# A nanobody against an Azospirillum ribbon-helix-helix protein

The target, a ribbon-helix-helix domain-containing protein from Azospirillum: MKRRSLMINGRRVTLRMEKEIWQAVDDVARRRCMTVSDLVSEADRSRGNDSLTAAVRVGVVDYYRRLVDNLDRYGMTRAVLSKPFECRKTVSTEHTTLQ

The starting binder, a nanobody of 126 residues: QVQLQESGGGLVQAGGSLRLSCAASGGTFSIDVMAWFRQAPGKAREFAAGINVLVGVTDYEDSVKGRFTISRDNAKNTMYLQMNSLKPEDTAVYYCAAAKYDNLSRRYRPEGYDYWGKGTQVTVSS

Structure prediction before any mutation:
């Protein structure tokens, strides 16, 4: 379990989660062109009765599940996925088809 | 709860350009697709352009291909529609729409979208 302190919706919050979960949080934030604080703030605003760490874990898993579904739907390969640092990049592929 | 706000509509002469914006707020974390629909007077609301915000794939109704360009700024949670070479038949109320899931069987239909803006009027004069 690793601790990180973040500014969340105007206040400082300390979260404890597994190293692997933090790696996923960092990756999702990068792919979405936002800071980790922004990502966690978004989860905080939408969590309802869930704990903040539960909302973050579920949000990250849901993001990857939907990404995979959409990549499969459009027949995209790994080679055509956008670079992590290029926001709004539309990936061009040699085999992309609309189904 | 997701809220959508359109802007950028107005009156323009044929051949002119407009840029529509749709700002999204209120829990956009789970939105997979955003789109522009338009409704001309006396007609049904029709798909104009869409973008999958996860993978960046865009789609256009045939009559706007090459003239309209949809894009998204993920950092601002804002979708744009650049409309060039406007024609009188492009006159309509333009609606921003969003969906949690990209439902391919309903992508071009209003029923495929969960959230809607109020619309912005675009009028193209001869």
């Amino acid at each position: 379990m690793k601790r990180r302190s973040l500014m969340i919706n105007g206040r400082r919050v300390t979260l404890r989660m597994e190293k692997e979960i933090w790696q996923a949080v960092d990756d999702v934030a990068r792919r979405r062109c936002m800071t980790v604080s922004d990502l966690v703030s978004e989860a905080d605003r939408s969590r309802g009765n869930d704990s903040l760490t539960a909302a973050v874990r579920v949000g990250v898993v849901d993001y990857y599940r939907r990404l995979v579904d959409n990549l499969d739907r459009y027949g995209m390969t790994r080679a055509v996925l956008s670079k992590p640092f290029e926001c709004r990049k539309t990936v061009s592929t040699e085999h992309t088809t609309l189904q | 709860q997701v809220q959508l706000q359109e802007s950028g509509g107005g009156l323009v002469q044929a051949g002119g350009s407009l840029r529509l914006s749709c700002a999204a707020s209120g829990g956009t974390f789970s939105i997979d697709v955003m789109a522009w629909f338009r409704q001309a007077p006396g007609k049904a609301r029709e798909f104009a352009a869409g973008i999958n915000v996860l993978v960046g794939v865009t789609d256009y109704e045939d009559s706007v291909k090459g003239r309209f360009t949809i894009s998204r700024d993920n950092a601002k949670n804002t979708m744009y529609l650049q409309m060039n070479s406007l024609k009188p038949e492009d006159t309509a109320v333009y609606y921003c729409a969003a969906a949690k899931y990209d439902n391919l069987s309903r992508r071009y239909r209003p029923e495929g979208y969960d959230y809607w803006g109020k619309g912005t009027q675009v009028t193209v004069s001869s």

The site is largely helical, mixing charged and polar side chains with tyrosines and leucines. In the starting complex, the binder's CDR1 meets target Glu42 and Arg66, CDR2 lies along the stretch from Tyr63 to Met76, and CDR3 reaches Arg66, Arg73 and Tyr74. Numbering is sequential along each chain and follows no antibody scheme.

All structures and binding outcomes here are computed, not measured. Each mutant is built from, and compared with, the best design so far, called the incumbent.

## 1. V55R and Y108E

V55R with Y108E is predicted to weaken binding, so the starting design stays. Binder Val55, in CDR2, sits against target Asn70, Leu71, Tyr74 and Met76, while Tyr108 in CDR3 has no lasting contact. The mutant cannot be placed reliably. A long, charged arginine plausibly suits this mostly nonpolar patch poorly, though either change could be responsible.

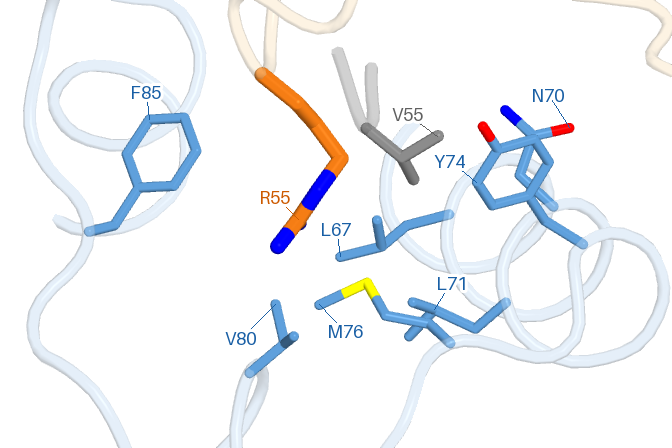
V55R near target Asn70, Leu71, Tyr74 and Met76, with the old side chain gray, the new one orange and target residues blue. In every panel, a dashed line is a polar contact in that particular model; the description keeps to bonds found in a majority of the models.

## 2. Y101L and L104I

Y101L with L104I probably makes no real difference to modelled affinity, and neither is kept. In CDR3, isoleucine 104 rests against target Arg73 as leucine did, consistent with their similar size and chemistry. Binder position 101 trades a glancing contact with target Arg66 for one with Arg73.

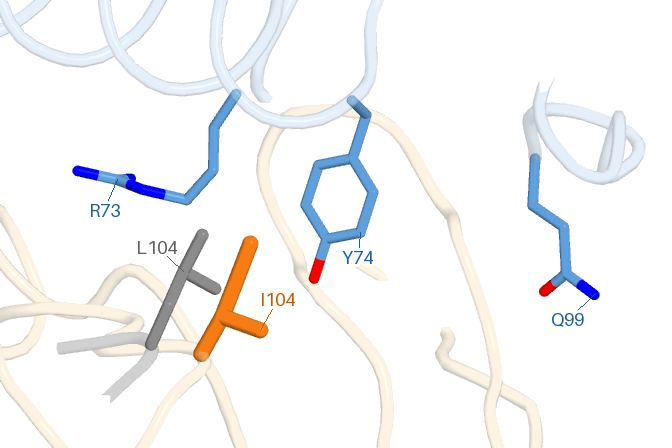
L104I beside target Arg73 and Tyr74.

## 3. F29L and S30F

For F29L with S30F, the predicted result is parity, and the incumbent stands. In CDR1, Phe29 lies against target Arg32, Leu39, Glu42 and Gly59. In a shifted pose, the smaller leucine leans only on Arg32, but its backbone hydrogen-bonds to Arg32 and Arg66 as well as Glu42, perhaps compensating. Binder Phe30 merely skims the surface, as serine did.

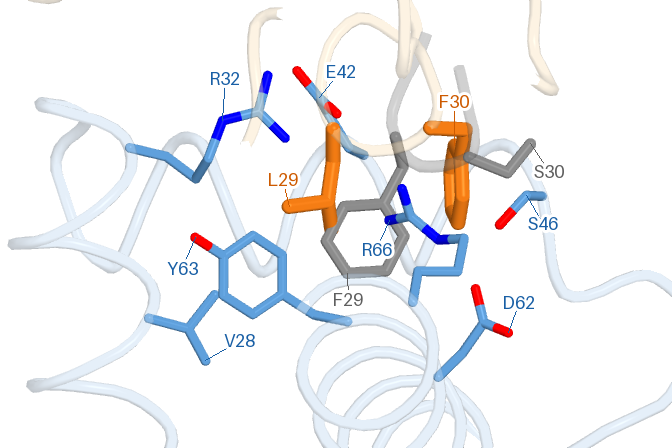
F29L and S30F among target Arg32, Glu42, Ser46, Asp62 and Arg66.

## 4. V55E and L104N

The V55E, L104N mutant is expected to bind more weakly and is set aside. No dependable pose emerges. Both changes replace hydrocarbon with polar groups, at the binder's contacts with target Leu71 and Arg73 respectively. The cost of stripping water from such groups may explain the loss.

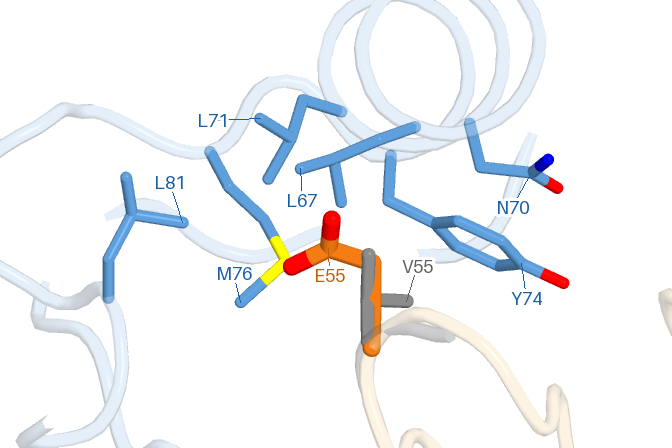
V55E laid onto the earlier design's pose, near target Asn70, Leu71, Tyr74 and Met76.

## 5. D32E and V55F

D32E with V55F underperforms the incumbent in the prediction and is dropped. Its placement is uncertain. Binder Asp32, in CDR1, forms a salt bridge with target Arg66, and glutamate keeps the charge but extends its reach. Phenylalanine likewise keeps position 55 nonpolar but enlarges it. Fit may therefore matter alongside chemistry at one or both positions.

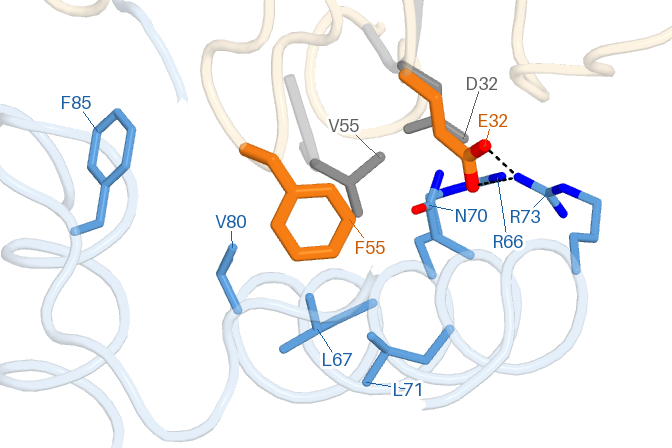
D32E and V55F near target Arg66, Asn70, Leu71 and Arg73.

## 6. R107K and R109K

R107K with R109K greatly improves predicted binding, and this mutant becomes the incumbent. In CDR3, Arg107 hydrogen-bonds to and lies against target Tyr74, whereas lysine only grazes it. Position 109 has no stable contact either way.

These local contacts do not explain the gain, but the pose moves. The backbone of binder Ile31 now bonds to target Arg66, binder Ala75 meets target Met34, and binder Tyr101 settles against target Arg73, while binder Leu54 leaves target Leu67. The lysines may permit better seating overall, though their contributions cannot be separated.

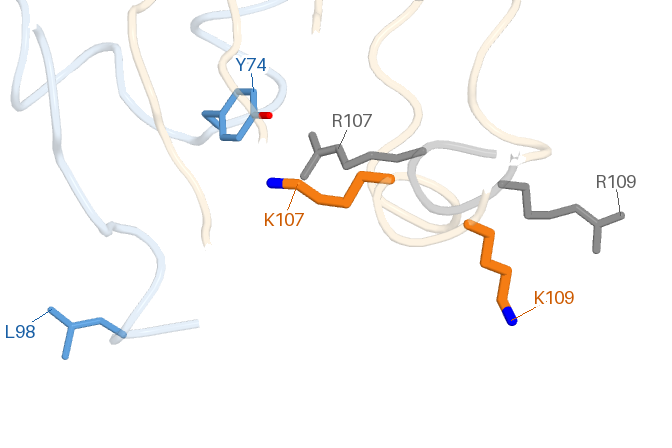
R107K and R109K, with target Tyr74 and Leu98.

## 7. S30Q and V33Y

S30Q with V33Y probably brings a gain in modelled affinity, and both CDR1 changes are carried forward. Binder Gln30 brushes target Arg66 as serine did, and Tyr33 just reaches target Tyr74, where valine had no steady partner. Such faint contacts explain little, so the accompanying shift in pose may matter more.

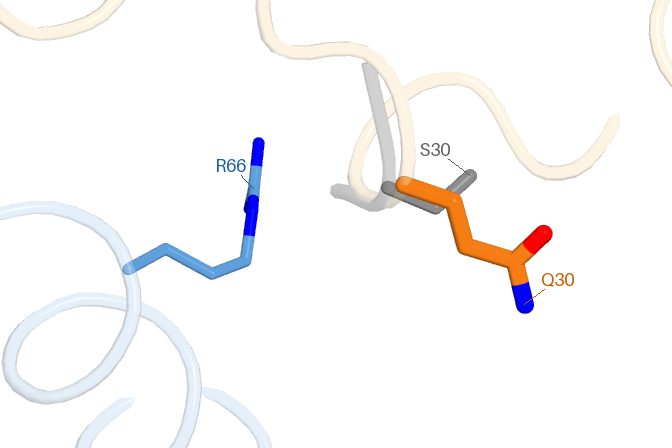
S30Q beside target Arg66.

## 8. Y33K, L54D and V55L

For Y33K, L54D and V55L together, the computed result is a large loss, and none is kept. Binder Leu54, in CDR2, lies across target Tyr63, Arg66 and Asn70, but aspartate retains only Tyr63. Binder Leu55 adds target Tyr74 and Met76 to the incumbent valine's contacts, and Lys33 remains marginal.

As the pose shifts, binder Asp32 gains a salt bridge to target Arg73, but the hydrogen bonds from binder Ile31 to target Arg66 and from binder Lys107 to target Tyr74 disappear. Lost nonpolar surface at position 54 is one plausible cause.

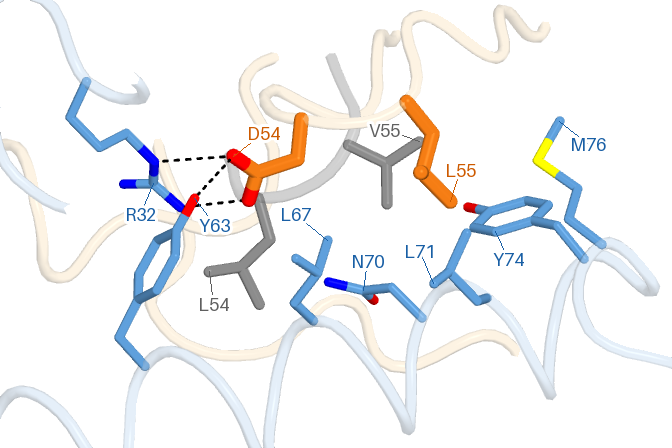
L54D and V55L among target Tyr63, Leu67, Asn70, Leu71, Tyr74 and Met76.

## 9. Y33T, D102E and K107R

The Y33T, D102E, K107R mutant is expected to bind far more weakly and is discarded. In CDR3, Glu102 keeps aspartate's hydrogen bonds to target Arg73 and Tyr74 and adds a salt bridge to Arg73. Yet in the altered pose, binder positions 33, 102, 104 and 107 each give up some contact with Tyr74, and binder Ala75 leaves target Met34. The new ion pair apparently cannot offset these losses.

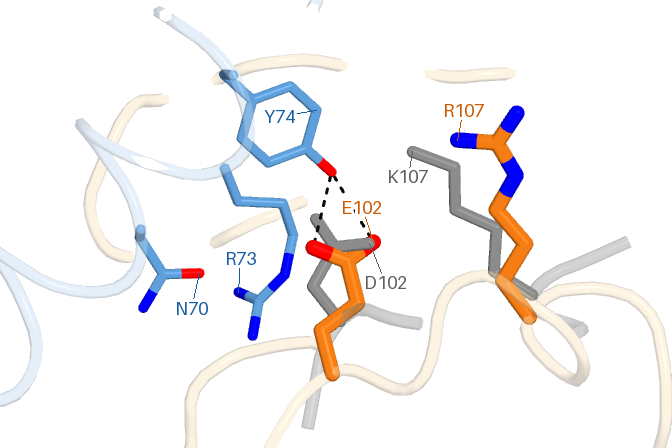
D102E and K107R near target Asn70, Arg73 and Tyr74.

## 10. I31W and N103S

I31W with N103S underperforms in the prediction, leaving the incumbent in place. Binder position 31 bonds to target Arg66 through its backbone, which tryptophan preserves, and position 103 in CDR3 has no regular partner before or after. The pose shifts and binder Ala75 loses target Met34, but the contacts offer no clear explanation.

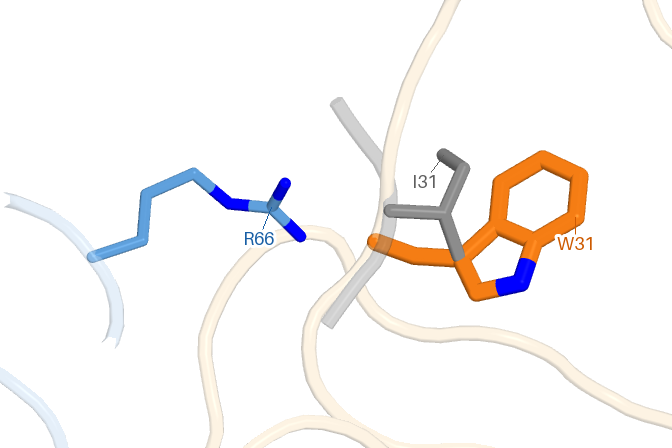
I31W beside target Arg66.

## 11. N52L and T58S

N52L with T58S sharply weakens predicted binding, and neither CDR2 change survives. The model finds no convincing arrangement. Binder Asn52 hydrogen-bonds to target Asn70 and rests on Tyr74, whereas Thr58 has no persistent contact. Leucine is similar in size to asparagine but lacks its amide, making the lost hydrogen bond the likelier cause.

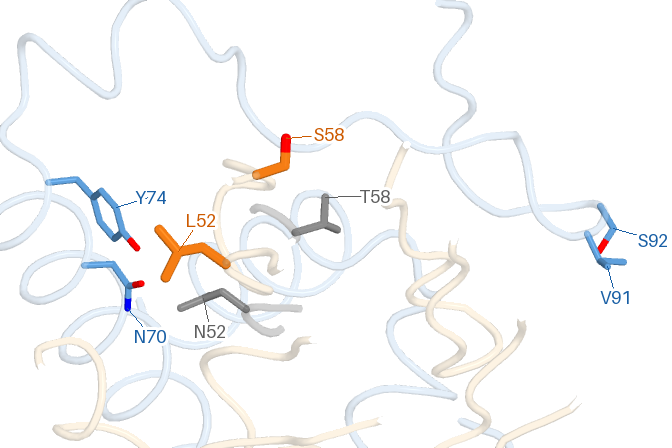
N52L and T58S, with target Asn70 and Tyr74.

## 12. N52D, V55A and V57S

N52D, V55A and V57S together probably cost a great deal of modelled affinity and are rejected. The binding geometry is unresolved. Aspartate removes the side-chain hydrogen-bond donor at binder position 52, while alanine and serine shrink the valines covering target Leu71 and Tyr74. Any of these could undermine CDR2's hold.

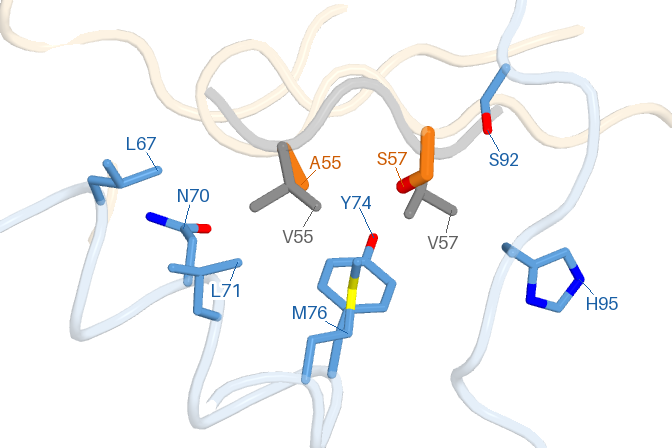
V55A and V57S laid onto the earlier design's pose, near target Asn70, Leu71, Tyr74 and Met76.

## 13. L54T, V57W and T58Q

For L54T, V57W and T58Q, the prediction is a large loss, so the incumbent remains. No pose is trustworthy. Threonine offers less hydrocarbon than binder Leu54 to target Tyr63, and tryptophan may crowd target Tyr74 where binder Val57 fits. Position 58 has no established contact to lose, although an indirect effect is possible.

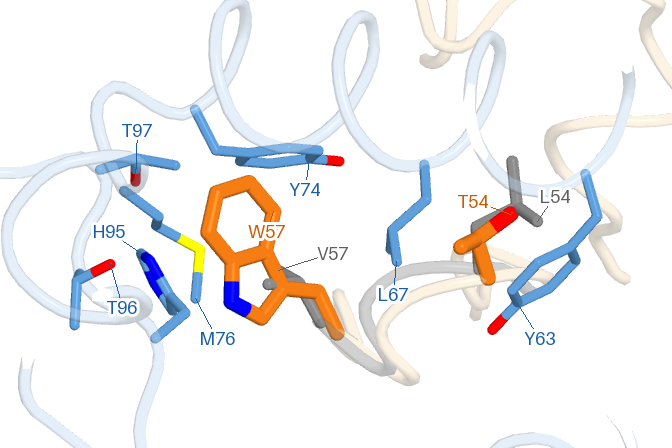
L54T and V57W laid onto the earlier design's pose, near target Tyr63, Leu67, Tyr74 and Met76.

## 14. F29Y, D32W and L104Y

The F29Y, D32W, L104Y mutant is expected to bind far more weakly and is not retained. It has no reliable placement. Tryptophan cannot reproduce binder Asp32's salt bridge to target Arg66 and is ill suited to its hydrogen bond with Asn70. The tyrosines also add bulk at binder Phe29, whose backbone bonds to target Arg66, and at Leu104, which lies against target Arg73 and Tyr74.

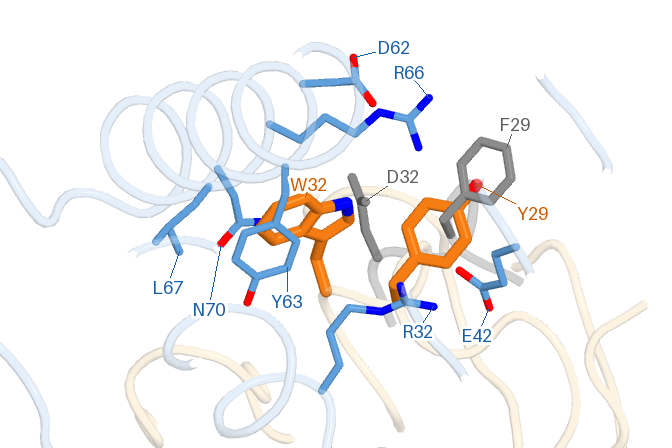
F29Y and D32W among target Arg32, Tyr63, Arg66 and Asn70.

## 15. I31Y, D32Q and G56S

I31Y, D32Q and G56S together fall far short of the incumbent in the prediction and are dropped. The pose is again uncertain. Glutamine at binder position 32 can form hydrogen bonds but has no charge to pair with target Arg66. Tyrosine 31 could in principle keep the backbone bond to that arginine, while replacing the noncontacting Gly56 might constrain CDR2.

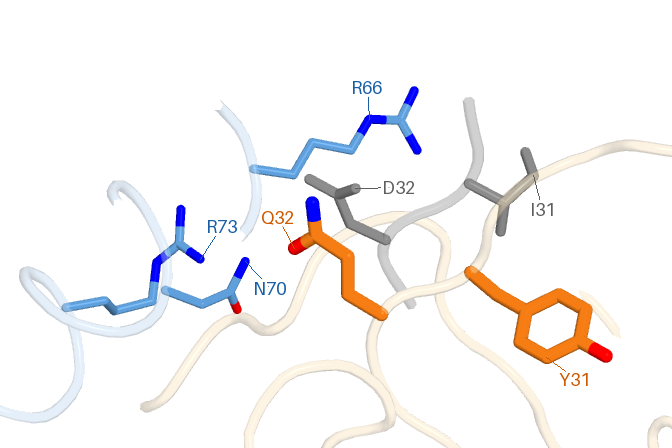
I31Y and D32Q near target Arg66, Asn70 and Arg73.

## 16. Q30D, L54F and Y101F

Q30D, L54F and Y101F weaken predicted binding, and the incumbent holds. In a shifted pose, binder Asp30 gains a backbone hydrogen bond to target Arg66, binder Phe54 adds target Leu67 to leucine's partners, and binder Phe101 presses more closely on target Arg73. These additions leave the loss unexplained: more contact need not mean better fit.

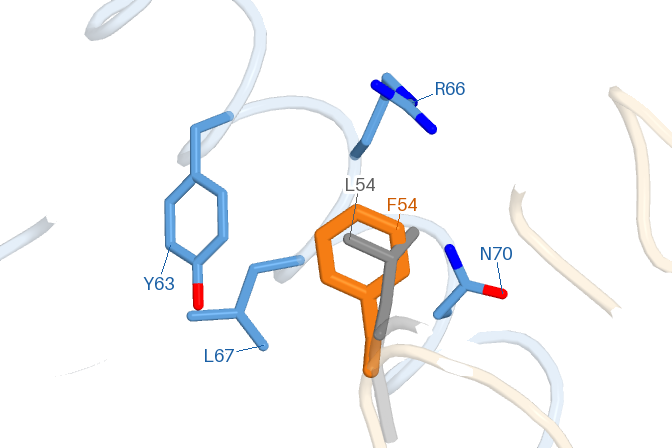
L54F against target Tyr63, Arg66, Leu67 and Asn70.

## 17. D32N, L54E and G56D

D32N, L54E and G56D probably cause a large drop in modelled affinity, and none is adopted. The complex cannot be modelled with confidence. Asparagine keeps binder Asp32's shape but removes its charge, while glutamate puts a charge into Leu54's contact with target Tyr63. Aspartate also restricts the flexible binder position 56. Acidic groups in CDR2 seem no substitute for the original pairing with target Arg66.

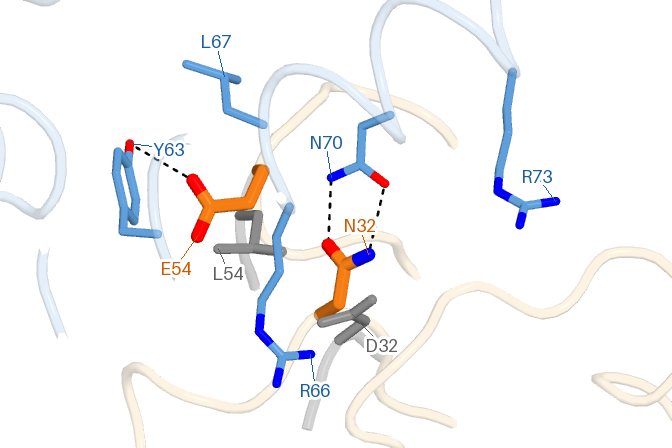
D32N and L54E among target Tyr63, Arg66, Leu67 and Asn70.

## 18. T28F, I31W and V53L

For T28F, I31W and V53L, the predicted result is a gain, and this mutant becomes the incumbent. Binder positions 28 in CDR1 and 53 in CDR2 lack steady contacts before and after, and Trp31 keeps the backbone bond to target Arg66.

The benefit may be indirect, as the pose shifts and binder Phe29 settles against target Arg32 and Tyr63. Meanwhile binder Ala75 leaves target Met34, binder Leu104 leaves target Arg73, and binder Asp32 approaches the like-charged target Asp69. Since I31W also appears in mutant 10, it cannot be called beneficial by itself.

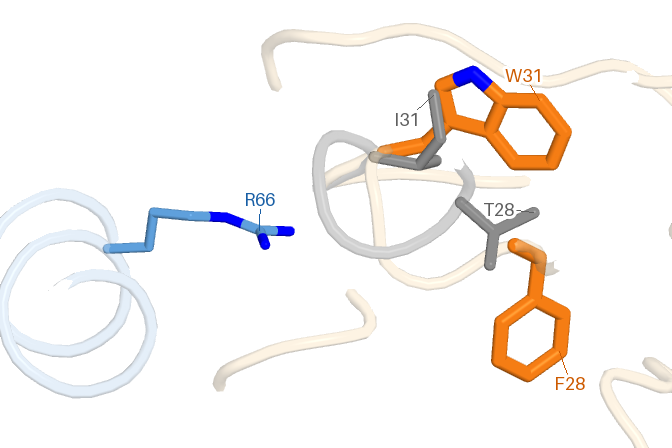
T28F and I31W, with target Arg66.

## The resulting design

The best design overall is mutant 18: QVQLQESGGGLVQAGGSLRLSCAASGGFFQWDYMAWFRQAPGKAREFAAGINLLVGVTDYEDSVKGRFTISRDNAKNTMYLQMNSLKPEDTAVYYCAAAKYDNLSRKYKPEGYDYWGKGTQVTVSS

It carries T28F, S30Q, I31W, V33Y, V53L, R107K and R109K. Its modelled interface is confident, and its predicted binding is far better than that of the starting design.

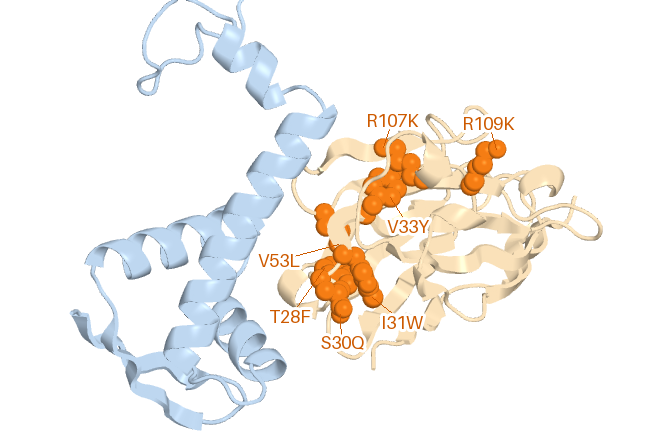
The whole final complex, with the target pale blue, the binder pale orange and side chains that differ from the start as orange spheres.

## What the target wants

The predictions favor a binder that holds target Arg66, Asn70 and Tyr74 together. In CDR1, that means a short acid, Asp32, pairing with Arg66 and bonding to Asn70, supported by backbone bonds to Arg66 from binder positions 29 and 31. Binder Phe29 covers target Arg32 and Tyr63, although leucine is tolerated alongside S30F in the starting design.

In CDR2, they favor the amide of Asn52 facing target Asn70, with modest aliphatic side chains nearby: Leu54 across target Tyr63 and Leu67, Val55 against target Leu71 and Tyr74, and Val57 against Tyr74. In CDR3, binder Asp102 and Lys107 hydrogen-bond to target Tyr74 and Leu104 rests against it, with lysine favored over arginine at 107 and 109 as a pair. Framework Asn74 of the binder adds contacts with target Arg32 and Met34.

The predictions argue against replacing binder Asp32 or Asn52, and against charging, shrinking or enlarging binder positions 54, 55 and 57. Because changes always come in groups, these preferences are inferences. The predicted gains come from mutants that leave this core intact, alter its surroundings and shift the pose, so an added contact is best judged by what happens to the rest of the interface.